Researcher: The target is the bacterial large ribosomal subunit protein uL22: MPALARAVARHVRMTPRKVGYVALPLRKQTVAAALVQLSVTNRRAAKPLVKLLASAFANARQRHPELREEDVIISKLVADEGPRWKRFRAAAFGRAAPILKRTTHITVELEKKP

The starting antibody Fv is: VH: QVQLVQSGAEVKKPGASVKVSCKASGYNLLLYTMNWVRQAPGQGLEWMGWITAVEDRTNYAQKVQGRVTMTADTSTSTAYMDLRSLRSDDTAVYYCARAIGYEPGNAMDVWGQGTTVTVSS VL: DIVMTQTPLSLSVTPGQPASISCKSSQSVLYDGTDTLLYWYLQKPGQPPQLLIYKASNRFSGVPDRFSGSGSGTDFTLKISRVEAEDVGIYYCMQSLQSPYTFGQGTKVEIK

Backbone model:
Amino acid sequence: MPALARAVARHVRMTPRKVGYVALPLRKQTVAAALVQLSVTNRRAAKPLVKLLASAFANARQRHPELREEDVIISKLVADEGPRWKRFRAAAFGRAAPILKRTTHITVELEKKP
Amino acid sequence: QVQLVQSGAEVKKPGASVKVSCKASGYNLLLYTMNWVRQAPGQGLEWMGWITAVEDRTNYAQKVQGRVTMTADTSTSTAYMDLRSLRSDDTAVYYCARAIGYEPGNAMDVWGQGTTVTVSS
Amino acid sequence: DIVMTQTPLSLSVTPGQPASISCKSSQSVLYDGTDTLLYWYLQKPGQPPQLLIYKASNRFSGVPDRFSGSGSGTDFTLKISRVEAEDVGIYYCMQSLQSPYTFGQGTKVEIK
């Protein structure tokens, strides 16, 4: 069955492993249950995941405005490596040293609860 | 059951402020934009603005810009509308109204019961 | 601001008869060539408004099928095929294409 709705968060400034740790227990949950779990999750990745779920759910409701968050299941939630971005810090002896920061692309797909 | 329950009626003097609360139950406040709409006695509906809690973004009608602040507290599932420098023409019933989705500009599918604010000298 | 003009402002209807309410916007409320951001609400006596029609023609969940919306561009119509006592109240159209969102003046519908 095709997804009810989809959303992607690109260039999230944290590693895919950190996002994946928070995302793993959310798979196959309703949007309602996932948001409850994220509300008690004290991790940096919680906020981007809340925003992503809200975006995907809004996409579903554009076509099906009667849907409730308990009617919709997270059918896909994956964290893939995105491009890295450069940051510079002061280094010894007056020079700057580059730091490469990893980013994550997060994809969510929703489907109607059976 | 989705429900918006607002704070009780208020009587204020010109120049004062009022803060109306809107408690959401049966849904997650982060998933839906909250609008505020008022209605003066015997008059039509006037949109005041919205807040999208997930992004902490607001949009206010120009007529009240500078006097209004809309906030949301997701831990208590409560939205607030703070209107300052009250004038007699701010006398109205104030409604909170949930949009169908998080996207601004959608229909308002659930309304609070309304809060009467009376501004008189 | 987009001005929404409703006609008539008051309508007295014999039970079981049809009613029709016009809403004209001062400019098109079509978004991106696809979505018409025009909505209809009913405010029954002593109650907050309730949503009837979204995006010009879509009946909201739980709204009886005697209500229908139509129109495009700047001209919109709400029709009630057979008015019942519970349909009494003030009907408002609204646009959400641009801030501020604006309502029509309202059309009071009452039973003769």

Modeller: All structures and outcomes here are computed predictions, plausible but unverified by measurement.

Researcher: Numbering each chain sequentially, what do VH Y27N and Y102W do to the strength of the complex?

Modeller: They are predicted to weaken it. VH Tyr27 only grazes target Glu69, while VH Tyr102, in CDR-H3, rests against target Ala54 and Ser55. Tryptophan may be too bulky against that helix, but the variant has no reliable binding position, and either mutation could be responsible.

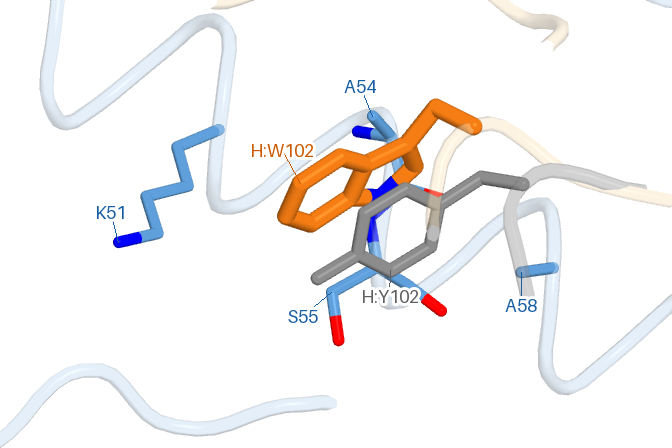
VH Y102W near target Ala54 and Ser55, with the old side chain gray, the new one orange and target residues blue. Dashes in these pictures mark polar contacts in a single prediction; the text follows the consensus of the predictions, so the two can differ.

Researcher: Is the variant with VH N28I and VL R59Y going to bind worse?

Modeller: Yes, worse than the starting design, by prediction. VH Asn28, in CDR-H1, lies against target Leu35 and hydrogen-bonds through its backbone to target Glu69. VL Arg59 makes no lasting contact. Branched isoleucine might disturb that backbone geometry, though the new arrangement is uncertain.

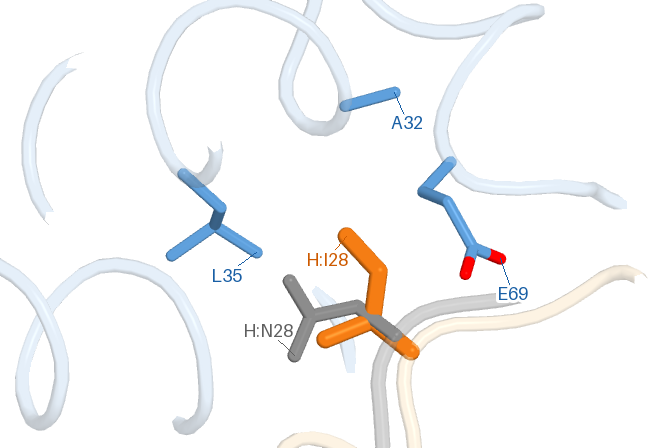
VH N28I beside target Ala32, Leu35 and Glu69.

Researcher: Suppose I claim that VH Y27R, V54M and I100V improve on the best design so far. Do you agree?

Modeller: I disagree; predicted binding is worse. VH Val54, in CDR-H2, meets target Val50 and Lys51. VH Ile100 lies against target Arg61 and Pro65, its backbone hydrogen-bonded to that arginine. Methionine adds length and valine removes nonpolar surface, but with the complex unresolved, I cannot separate those effects from the new charge at VH 27.

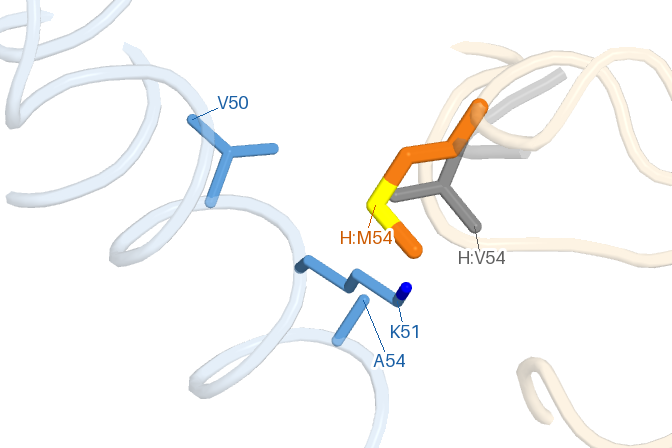
VH V54M beside target Val50, Lys51 and Ala54.

Researcher: How do VH Y27F and Y32L affect the strength of the complex?

Modeller: They weaken it in the model, leaving no dependable placement. VH Tyr27 is peripheral, but VH Tyr32 sets its ring against target Phe57 and Arg61 and hydrogen-bonds to target Glu69. Leucine has neither ring nor hydroxyl, making it the likelier cause.

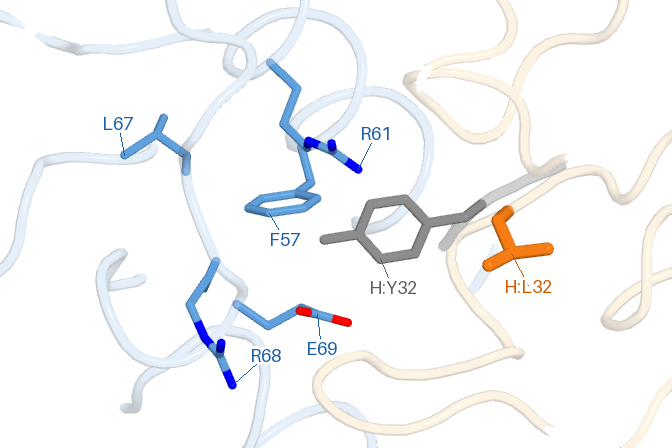
VH Y32L among target Phe57, Arg61 and Glu69.

Researcher: Will VH V54A with E103D bind worse?

Modeller: Yes, that is the prediction. Both side chains get shorter. Alanine would offer target Val50 and Lys51 less surface than VH Val54 does, while VH Glu103 only brushes target Ala58. Lost packing is plausible, but the new contacts are unclear.

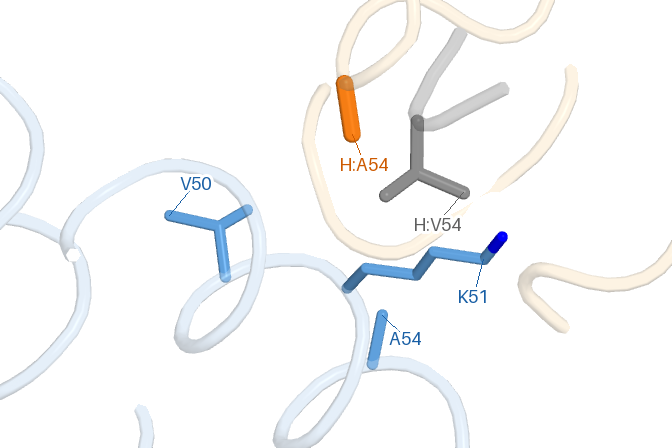
VH V54A next to target Val50, Lys51 and Ala54.

Researcher: My claim is that VH L31Y, Y32Q and R98W make a better binder. Agree or disagree?

Modeller: Disagree; it is expected to bind worse. VH Leu31 nestles among target Val31, Leu35, Ala54, Phe57 and Glu69, a largely hydrophobic patch where tyrosine may not fit. Glutamine removes the neighbouring VH Tyr32 ring. Replacing VH Arg98 could ease repulsion from target Arg61, yet the combination finds no convincing fit.

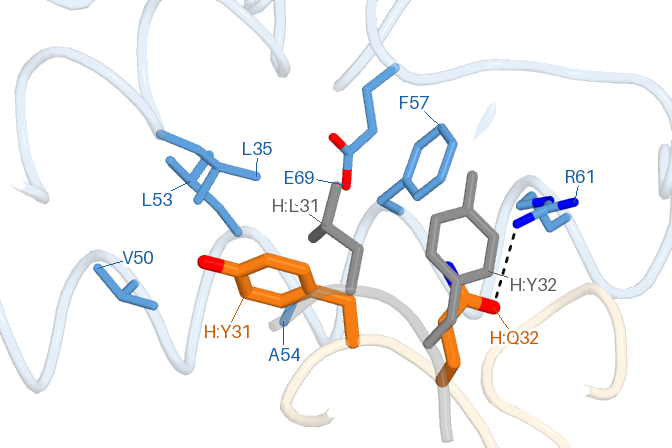
VH L31Y and Y32Q with target Leu35, Phe57, Arg61 and Glu69.

Researcher: What happens to the strength of the complex with VH N28Y, L30F and L31F?

Modeller: Its predicted strength falls. VH Leu30 only skims target Val50 and Ala54, while VH Asn28 and Leu31 both touch target Leu35. Three new aromatic rings may overcrowd this stretch of CDR-H1, although there is no trustworthy structure to confirm it.

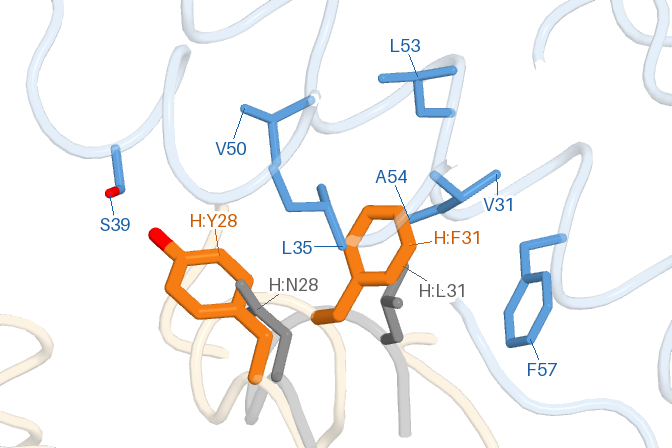
VH L31F and N28Y near target Val31, Leu35 and Phe57.

Researcher: Is the VH G26S, G101L and Y102F variant going to bind worse?

Modeller: Yes, worse as modelled, with an uncertain position on the target. VH Gly26 grazes target Arg68, and VH Gly101 has no persistent partner, but glycine permits backbone shapes that other residues resist. Phenylalanine also removes the hydroxyl from the ring beside target Ala54 and Ser55. The contacts do not single out a cause.

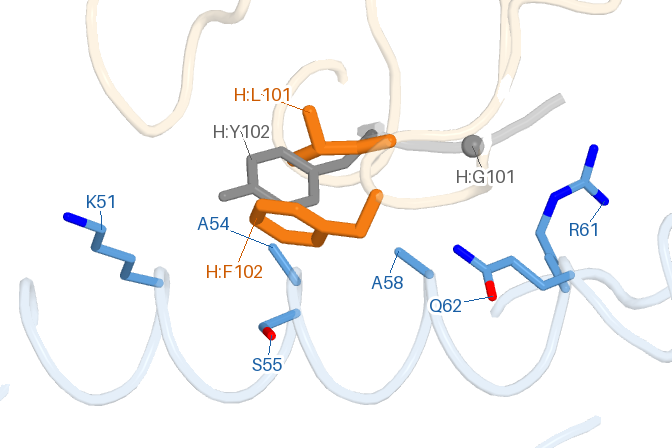
VH Y102F and G101L overlaid on the earlier pose, near target Ala54, Ser55, Ala58 and Arg61.

Researcher: Would you agree that VH N28L with L31V beats the best design so far?

Modeller: No, computed binding is worse. Valine is hydrophobic but shorter than VH Leu31, so it may not reach as far toward target Val31, Leu35 and Phe57. Replacing VH Asn28 could also matter, and the variant's contacts cannot be assigned.

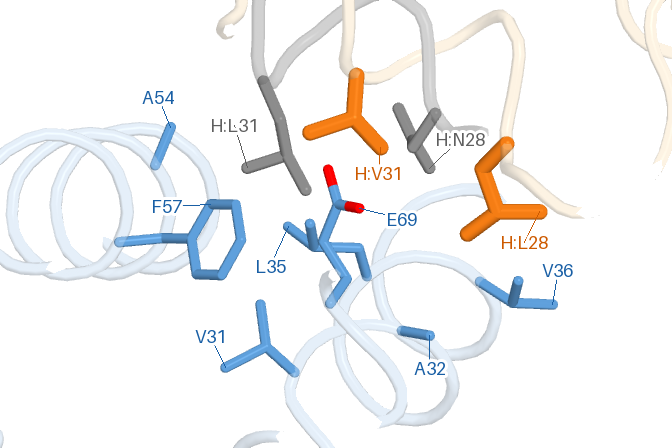
VH L31V and N28L beside target Val31, Leu35, Phe57 and Glu69.

Researcher: What do VH Y32L and VL Y54F do to binding strength?

Modeller: They are expected to lower it, and no clear binding mode emerges. Framework residue VL Tyr54 leans on target Pro65, which phenylalanine could plausibly still do. Suspicion again falls on losing the VH Tyr32 ring and its bond to target Glu69, though that mutation is not isolated.

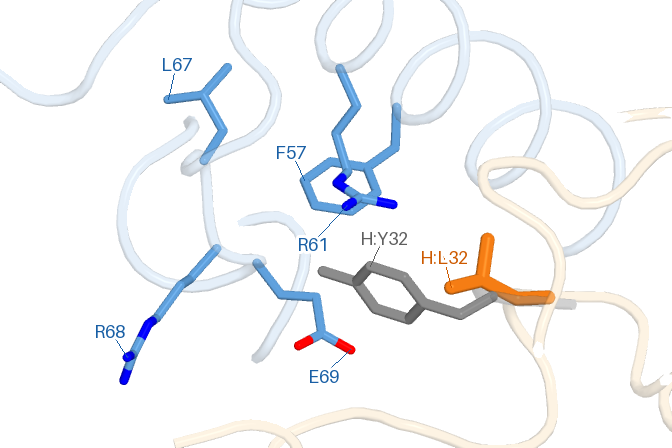
VH Y32L with target Phe57, Arg61 and Glu69.

Researcher: Will the variant with VH A99G and Y102S bind worse?

Modeller: No, it is predicted to bind far better, and both mutations carry forward. VH Ala99 has no stable contact, whereas Gly99 makes a backbone hydrogen bond to target Arg61. VH Ser102 touches target Gln62, where the tyrosine touches Ala54 and Ser55.

Elsewhere, the VH Leu31 backbone bonds to target Arg61, VL Lys55 bonds to the target Gln62 backbone, and VL Phe60 meets target Glu66. VH Val54 leaves target Val50, and VH Glu55 loses its packing and salt bridge with target Lys51. Together, the smaller residues may let the antibody settle differently against the helix.

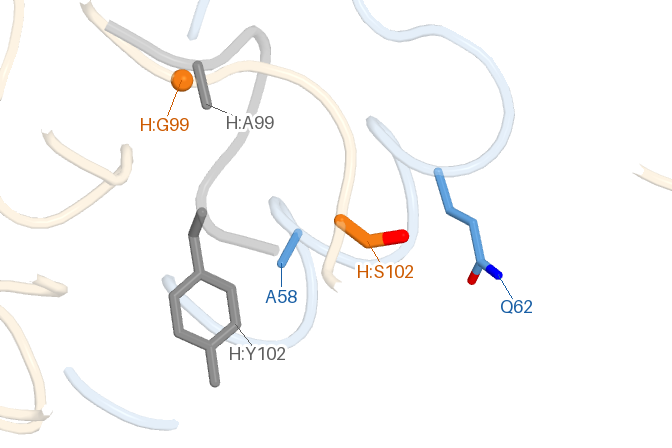
VH Y102S and A99G near target Ala58 and Gln62, with the old binder overlaid on the new pose.

Researcher: Say I claim that adding VH Y32Q and I100E improves that design. Agree or disagree?

Modeller: Disagree; predicted binding is far worse, with no settled placement. Glutamine removes the VH Tyr32 ring from target Phe57, Arg61 and Glu69. Glutamate replaces the nonpolar contact between VH Ile100 and target Pro65 with a charge that target Glu66 might repel. Either could be costly.

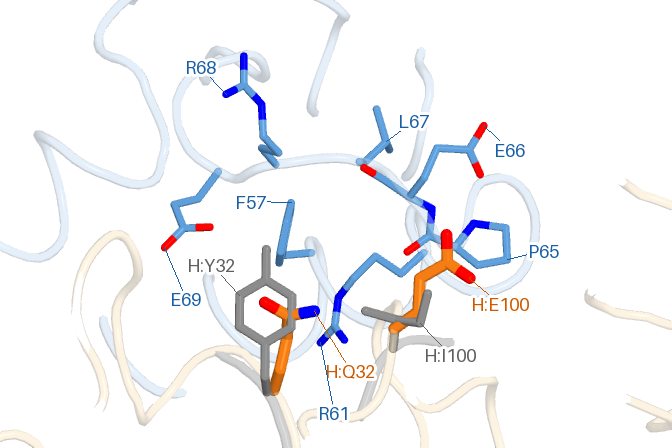
VH Y32Q and I100E overlaid on the earlier pose, beside target Phe57, Arg61, Pro65 and Glu69.

Researcher: How does the strength of the complex respond to VH I100F and E103H with VL F60L?

Modeller: It rises in the model, making this the best design so far. VH Phe100 keeps isoleucine's contact with target Pro65 and extends to Glu66, which VL Leu60 now only brushes. VH His103 lightly touches target Gln62, where the glutamate has no regular partner.

The backbones of VH Gly101 and Pro104 gain hydrogen bonds to target Arg61 and Gln62 respectively. VH Ser102 trades contact with target Gln62 for a bond to the Ala58 backbone. A broad ring may suit this target loop, but the three mutations share the result.

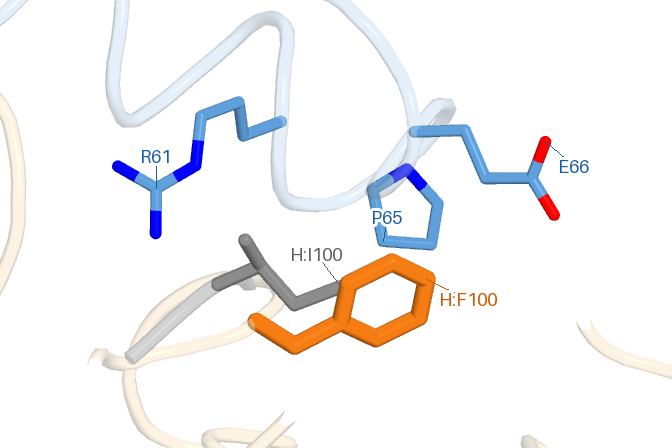
VH I100F beside target Arg61, Pro65 and Glu66.

Researcher: Is VH L31D with F100I going to bind worse?

Modeller: Yes, far worse by prediction, and its placement is unreliable. Aspartate puts a charge where VH Leu31 meets target Val31, Leu35 and Phe57, and burying a charge is expensive. Removing VH Phe100 may sacrifice contact with target Glu66, but earlier designs accommodate isoleucine, so I suspect mainly the aspartate.

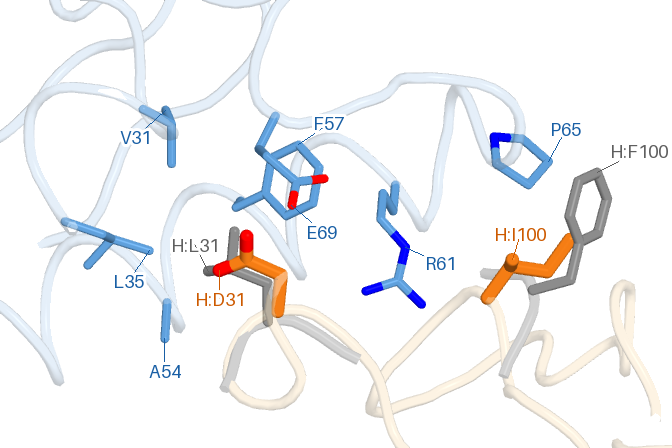
VH L31D and F100I overlaid on the earlier pose, near target Val31, Leu35, Phe57 and Pro65.

Researcher: Take the claim that VH L31F, V54L and G99R give a better binder. Do you agree?

Modeller: I disagree; modelled binding is far worse. VH Phe31 keeps target Leu35 and Ala54 and reaches Val50, but loses leucine's contacts with Val31, Phe57 and Glu69. VH Leu54 retains target Lys51 but loses Ala54. VH Arg99 finds no lasting partner, whereas glycine grazes target Arg61. Hydrogen bonds to target Gln62 and Glu66 also disappear, suggesting that the added bulk unseats the interface.

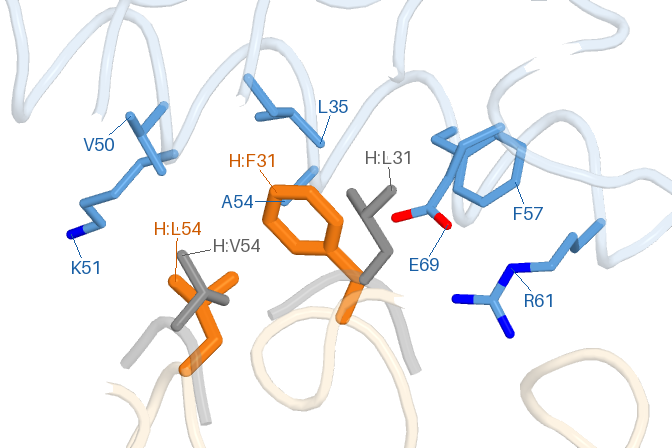
VH L31F and V54L among target Leu35, Val50, Lys51 and Ala54.

Researcher: What do VH S102F and H103Y do to the strength of the complex?

Modeller: They are predicted to weaken it greatly. VH Phe102 lies against target Ala54 and Ala58 but cannot make serine's hydrogen bond to the Ala58 backbone. VH Tyr103 loses histidine's light touch on target Gln62. The VH Gly101 bond to target Arg61 goes too, as do the VH Phe100 contact and VL Tyr54 bond with target Glu66, although VL Ser61 gains a backbone bond there. The rings may hold CDR-H3 away from the helix.

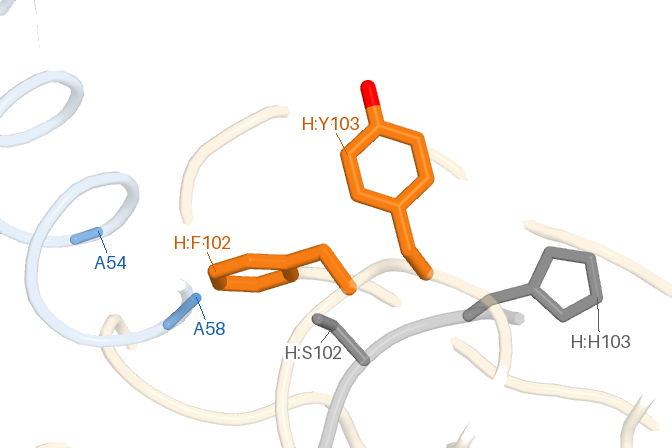
VH S102F and H103Y near target Ala54 and Ala58, with the old binder overlaid on the new pose.

Researcher: Will VH N28S with VL S96G bind worse than the best design so far?

Modeller: No, it is expected to bind better, and both mutations stay. VH Ser28 keeps asparagine's backbone bond to target Glu69, and VL 96 has no consistent contact before or after. VH Ser102 gains contact with target Arg61, while the VH His103 and VL Ser61 backbones bond to target Gln62 and Glu66 respectively. Bonds from VH Pro104, VL Tyr54 and VL Lys55 are lost. These exchanges do not clearly explain the gain.

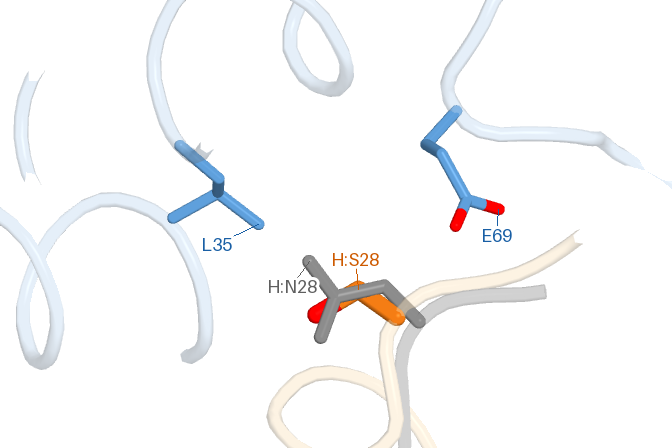
VH N28S beside target Leu35 and Glu69.

Researcher: Which design is best overall?

Modeller: The one carrying VH N28S, A99G, I100F, Y102S and E103H with VL F60L and S96G. It has a confidently modelled interface and is predicted to bind far better than the start: VH: QVQLVQSGAEVKKPGASVKVSCKASGYSLLLYTMNWVRQAPGQGLEWMGWITAVEDRTNYAQKVQGRVTMTADTSTSTAYMDLRSLRSDDTAVYYCARGFGSHPGNAMDVWGQGTTVTVSS VL: DIVMTQTPLSLSVTPGQPASISCKSSQSVLYDGTDTLLYWYLQKPGQPPQLLIYKASNRLSGVPDRFSGSGSGTDFTLKISRVEAEDVGIYYCMQGLQSPYTFGQGTKVEIK

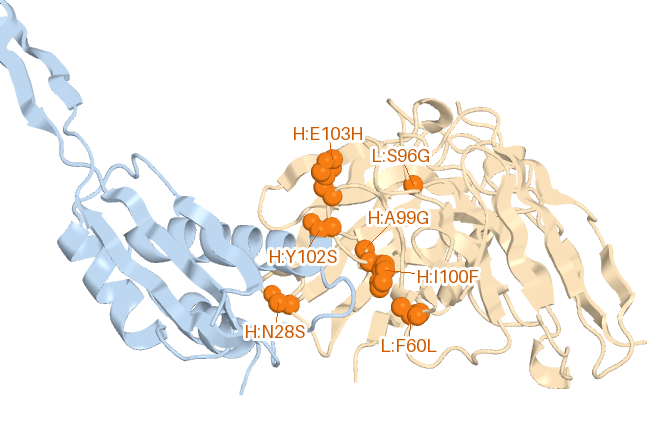
The whole final complex, with the target pale blue, the binder pale orange and side chains that differ from the start as orange spheres.

Researcher: What does this target want from a binder?

Modeller: The mutations come in groups, so preferences at single positions are inferences. In CDR-H1, the predictions favor VH Leu31 in the hydrophobic patch around target Val31, Leu35 and Phe57, and VH Tyr32 with its ring against target Phe57 and Arg61 and its hydroxyl toward Glu69. A small polar residue suits VH 28. In CDR-H2, valine suits VH 54, beside target Lys51 and Ala54.

In CDR-H3, they favor glycine at VH 99 and 101, whose backbones bond to target Arg61, and serine at VH 102, which bonds to the target Ala58 backbone. The VH His103 backbone engages target Gln62. An aromatic VH Phe100 covers target Pro65 and Glu66, supported by VL Tyr54, Leu60 and Ser61.

They disfavor variants with charge or a different size at VH 31, no ring at VH 32, an acid at VH 100, or bulk at VH 28, 99, 101 or 102. The salt bridge to target Lys51 appears dispensable when the binder gains a close fit and backbone hydrogen bonds around target Arg61 and Gln62.